# Substitutions in a minibinder against CopZ

The target was the copper chaperone CopZ from Chitinophagaceae.

Target sequence: MKKMVSLFAAGLMLLAVKANAQEKKAEWITLKVPQLKCWECKDRLEKYLTREKGPNSDAGIVKWQIVMGAGTIRIQYMPSRITPDYIKTAINNAGFDADETKATEDSYKTLPPVCKRPEEGGGPQKGKPCNIPPQQ

Starting binder sequence: YSLRTRIIKRILRQRIDKTFERINKRILKEFVKLRKAGKGKESNRVMEFHRAVQRFRRRLLKAVERIQ

All structures and outcomes were computed rather than measured, with each effect obtained by comparing predicted interfaces.

## 1. G40T

Relative to the starting design, the predicted binding outcome for G40T was a loss. G40, in binder helix 2, had no stable target contact, and threonine only grazed target T104 while the binder shifted. In this background, the added side chain apparently found too little to hold.

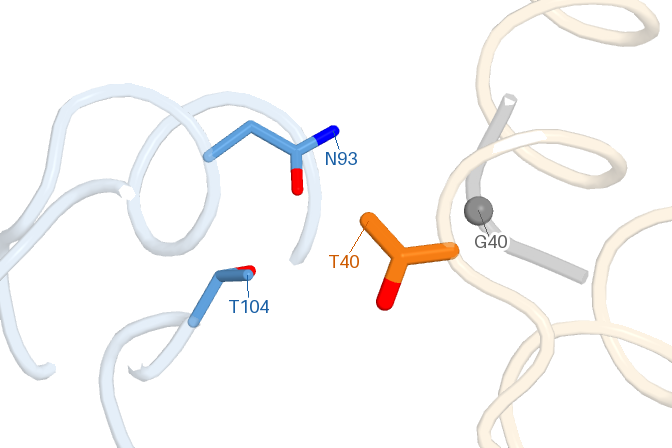
G40T near target N93 and T104, with the old residue in gray, the new side chain in orange and target residues in blue. Each close-up shows one of several predicted models, with close polar atoms joined by dashes; the text counts only contacts that most of the models share.

## 2. I23L

I23L left the modelled complex about as stable as before and was not kept. In binder helix 1, I23 had rested against target G11, whereas leucine found no lasting partner. The binder moved and its M47 reached target T89, possibly offsetting the lost contact.

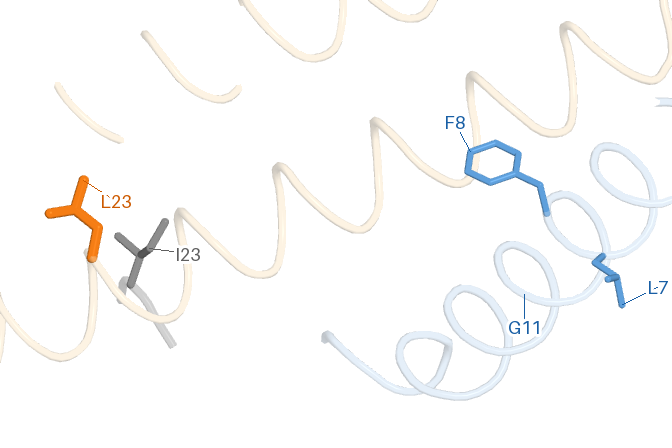
I23L with target L7, F8 and G11.

## 3. R51H

Predicted binding was impaired by R51H. Binder R51, in helix 2, had formed a salt bridge with target E52, despite lying against the target's own R51. Histidine kept packing on E52 but offered a hydrogen bond in place of the bridge, and the pose changed. Its shorter, mostly neutral side chain probably replaced arginine poorly.

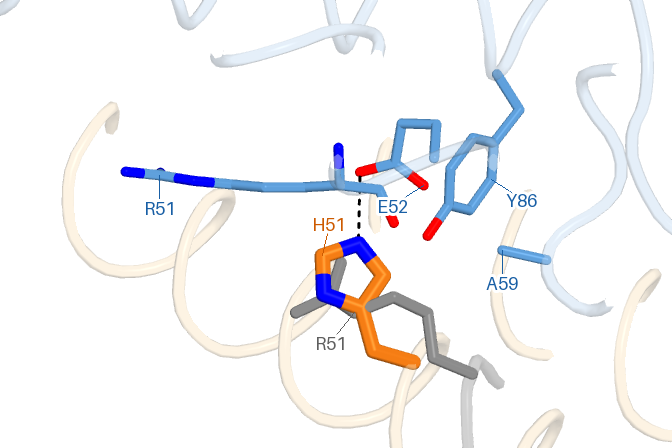
Binder R51H with target R51, E52, A59 and Y86.

## 4. N44S

Against the best design so far, N44S gave a loss in predicted binding. Binder N44, in helix 2, had hydrogen-bonded to target N93, which serine scarcely reached, presumably because it is shorter. The binder also shifted, and its R58 lost a salt bridge with target D58.

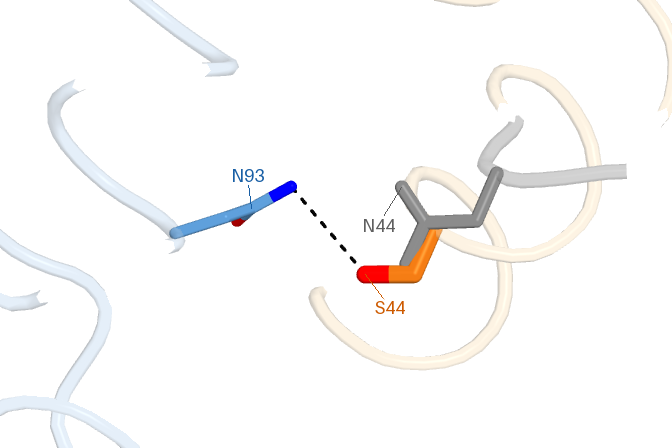
N44S with target N93.

## 5. F20Y and F31K

Together, F20Y and F31K were predicted to destabilize the complex greatly. In binder helix 1, F20 had only brushed target F8, while F31 had packed against target Y86 and T89. The mutant could not be placed reliably. Burying a charge against Y86 was a plausible cause, although the two substitutions were not tested separately.

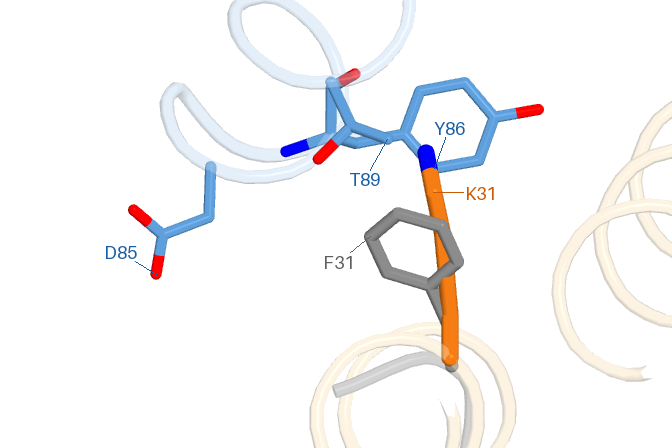
F31K, superimposed on the earlier design's pose, with target D85, Y86 and T89.

## 6. Q54E

Predicted binding was severely impaired by Q54E. Binder Q54, in helix 2, had lain against the target loop residues D58 and A59, and the mutant had no dependable binding arrangement. Glutamate has nearly the same shape as glutamine, so repulsion from D58 was the likely explanation.

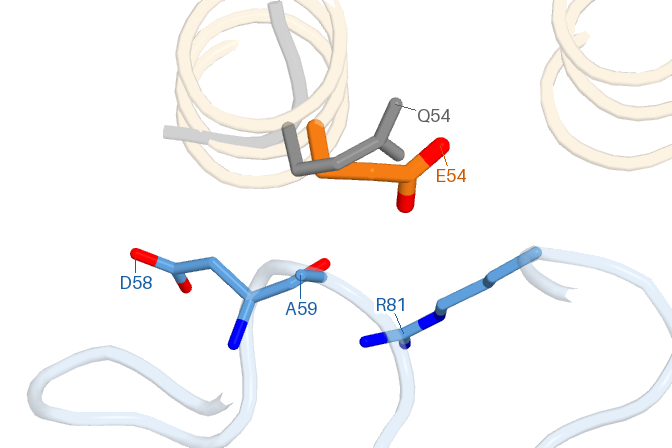
Q54E with target D58, A59 and R81.

## 7. T19I

The predicted binding outcome for T19I was neutral, and threonine was retained. This helix 1 position lost its contact with target L15, while binder M47 gained one with target T89. The L15 contact therefore seemed dispensable.

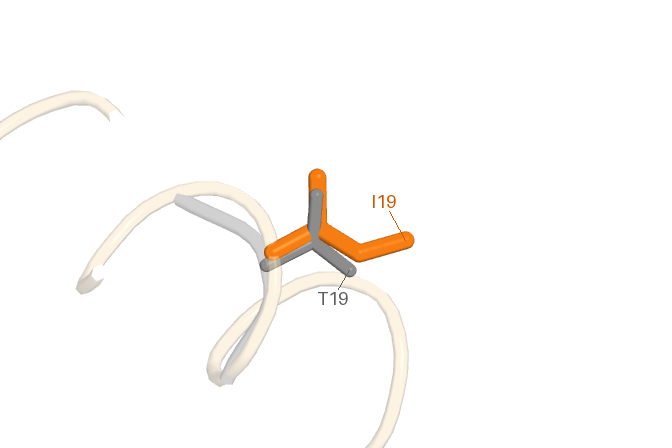
T19I, with the old binder superimposed on the new pose.

## 8. M47Y

M47Y strongly destabilized the modelled complex. Binder M47, in helix 2, had fitted among E52, Y86 and A90 on the target's helices, with a backbone hydrogen bond to Y86. The mutant's placement was uncertain, suggesting that a site suited to flexible methionine could not accept a rigid, bulkier ring.

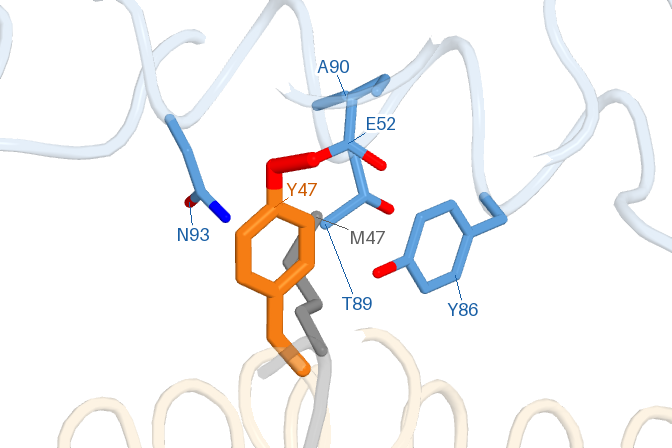
M47Y with target E52, Y86, T89, A90 and N93.

## 9. L28G

Predicted binding was preserved under L28G, and the starting design remained the best so far. L28, in binder helix 1, had packed against target I82 and Y86, whereas glycine only skimmed T83 and D85. New contacts, including a salt bridge from binder E21 to target K24, may have balanced packing lost here and elsewhere.

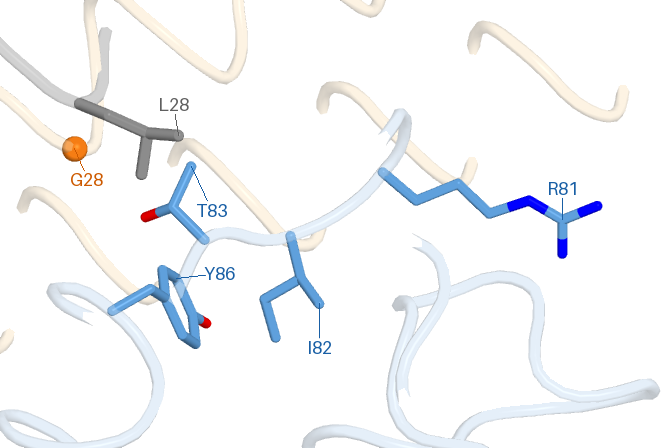
L28G with target R81, I82, T83 and Y86.

## 10. F31V

Compared with the best design so far, F31V gave a gain in predicted binding and was carried forward. Valine kept this helix 1 position against target Y86 and T89, and neighbouring binder V32 now met target D85. A smaller hydrophobic side chain may have let the helix settle more closely.

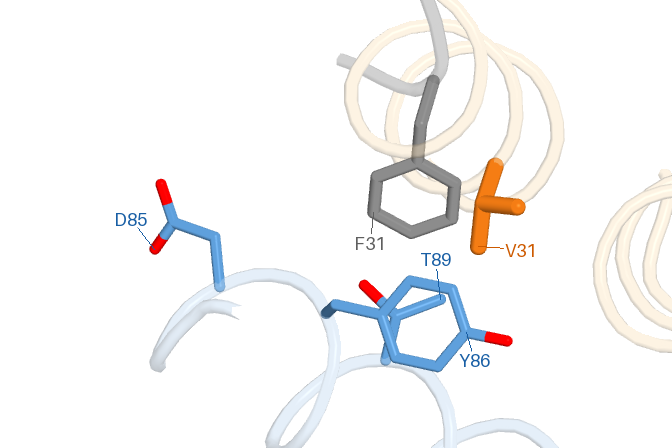
F31V with target D85, Y86 and T89.

## 11. G40T on the F31V background

Added to F31V, G40T stabilized the modelled complex and was kept. Binder G40 had only brushed target N93, but threonine packed against N93 and T104 and hydrogen-bonded to T104. Since the same substitution had been unfavorable in mutant 1, V31 probably positioned the binder so that threonine could engage this polar patch.

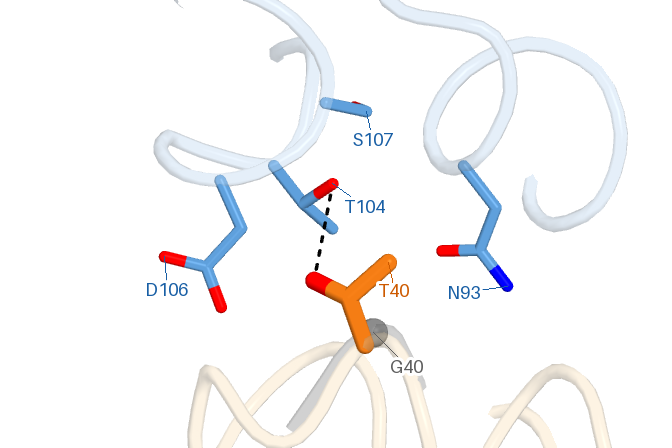
G40T with target N93, T104, D106 and S107.

## 12. D17F and L28A

Predicted binding was greatly improved by D17F with L28A, and both helix 1 substitutions were carried forward. Binder D17 had lacked a stable partner, whereas phenylalanine lay against target Q22 and E23. Alanine retained leucine's contacts with target T83 and Y86. Binder R10 also reached target A16, and binder E21 formed a salt bridge with target K24. Replacing an acid near E23 and reducing bulk near Y86 could both have helped, but their contributions were not isolated.

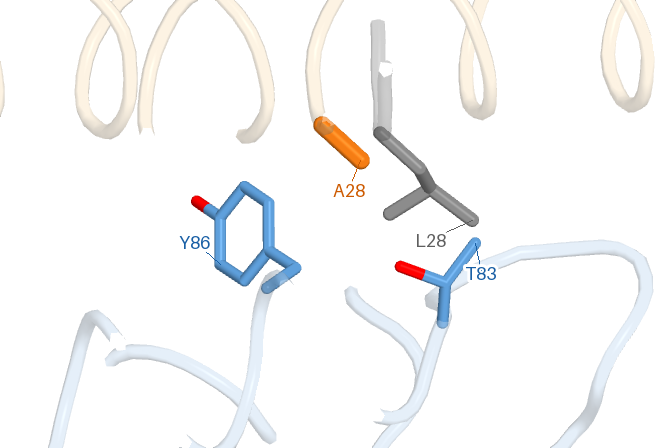
L28A with target T83 and Y86.

## 13. F17V

F17V brought neither gain nor loss in predicted binding, so binder F17 stayed. Valine still packed against target E23 but not Q22, and binder Q54 gained a hydrogen bond to the backbone of target D58. An aromatic ring thus appeared unnecessary here.

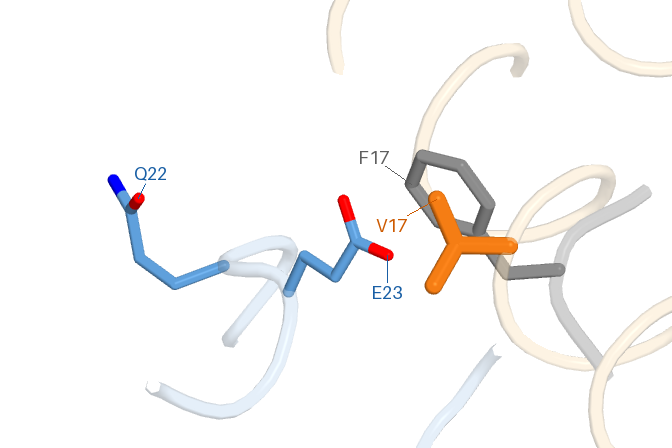
F17V with target Q22 and E23.

## 14. Q54M

Q54M left the predicted stability of the complex essentially unchanged and was not adopted. Methionine kept glutamine's contacts with target D58 and A59 and added R81. Taken with Q54E, this suggested that the site accepted long neutral side chains, polar or not, but disfavored a negative charge.

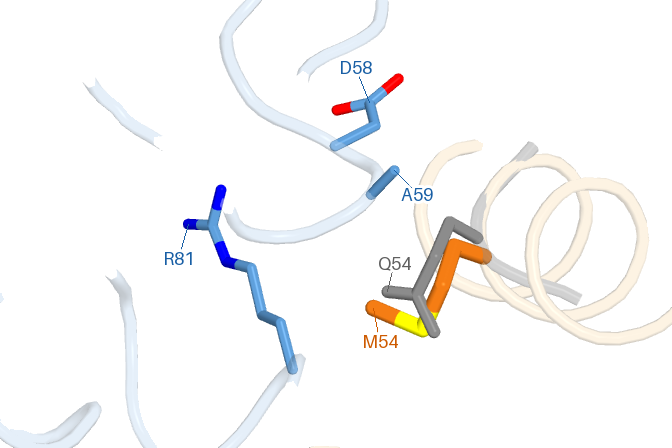
Q54M with target D58, A59 and R81.

## 15. R51K

Predicted binding was impaired by R51K. Lysine maintained the salt bridge with target E52 but no longer packed against target R51, and binder N24 and R35 lost hydrogen bonds to target R81 and T89, respectively. Charge alone seemed insufficient, pointing to a role for arginine's reach or flat guanidinium group.

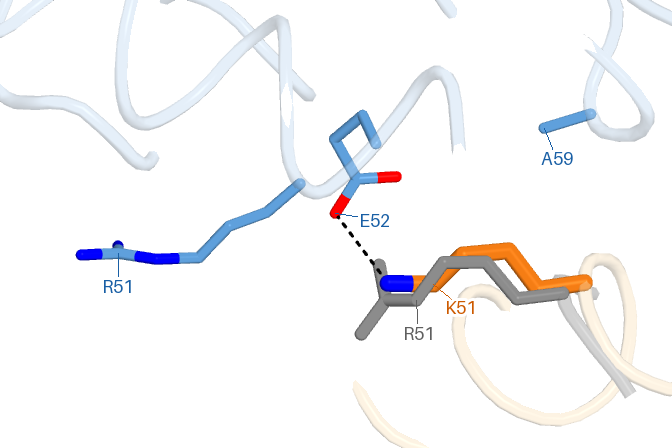
Binder R51K with target R51, E52 and A59.

## 16. R35N

Relative to the best design so far, the predicted binding outcome for R35N was neutral, and arginine was retained. R35, in binder helix 1, had hydrogen-bonded to target T89 and packed against T89, N92 and T104. Asparagine still touched T89 and formed a hydrogen bond with target N93, perhaps compensating for its smaller footprint.

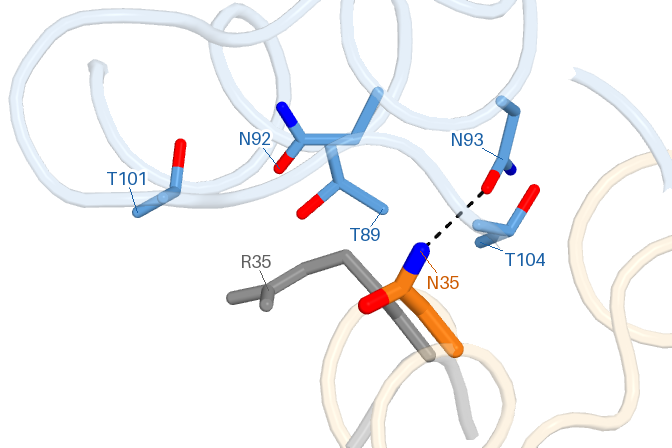
R35N with target T89, N92, N93, T101 and T104.

## 17. R51Y

R51Y destabilized the modelled complex. Tyrosine packed against target R51 and E52, but a hydrogen bond replaced the salt bridge to E52, and binder T40 lost its packing on target N93. Together, the three replacements suggested that this position depended on both the charge and the shape of arginine.

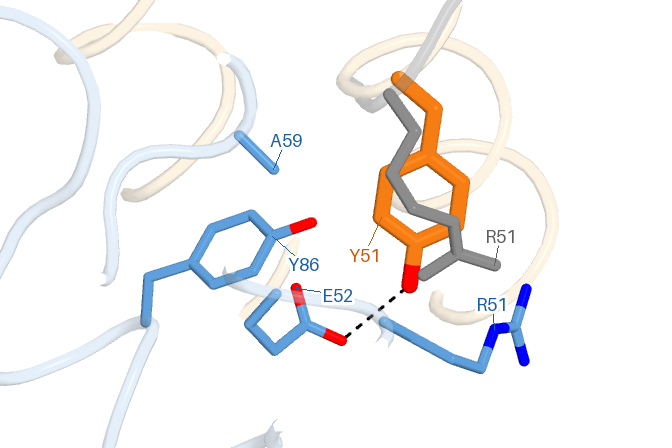
Binder R51Y with target R51, E52, A59 and Y86.

## Final design and target preferences

The best design overall was mutant 12, which carried D17F, L28A, F31V and G40T and was predicted to bind far better than the start.

Final binder sequence: YSLRTRIIKRILRQRIFKTFERINKRIAKEVVKLRKAGKTKESNRVMEFHRAVQRFRRRLLKAVERIQ

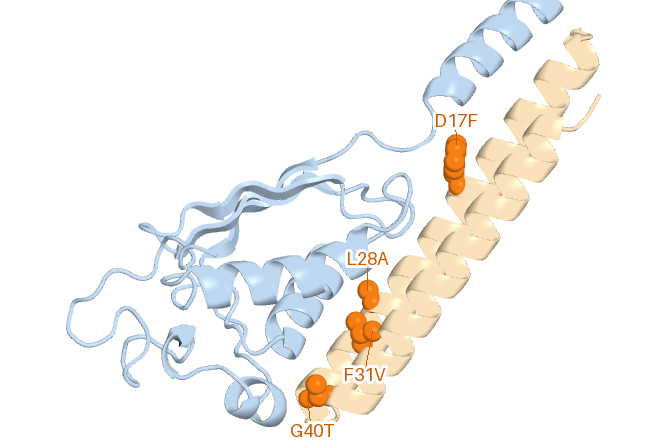
The final complex, with the target in pale blue, the binder in pale orange and side chains that differ from the start as orange spheres.

The confidently modelled interface centred on target Y86, which was surrounded by binder A28, V31, M47 and H50. Here the predictions favored a compact hydrophobic residue at binder position 31 and flexible methionine at 47, while a small residue sufficed at 28. The polar patch around target N93 and T104 was best served by asparagine at binder position 44 and, once V31 was present, threonine at 40.

Binder E21, R51, R57 and R58 formed salt bridges with target K24, E52, E23 and D58, respectively. Of these binder residues only R51 was varied, and arginine outranked every replacement. Binder position 17 accepted phenylalanine or valine, 35 arginine or asparagine, and 54 glutamine or methionine.

The predictions argued against an acid at binder position 54, a bulky ring at 47, a shorter side chain at 44 and, less certainly, a charge at 31. They also favored retesting a rejected substitution after another part of the interface had changed.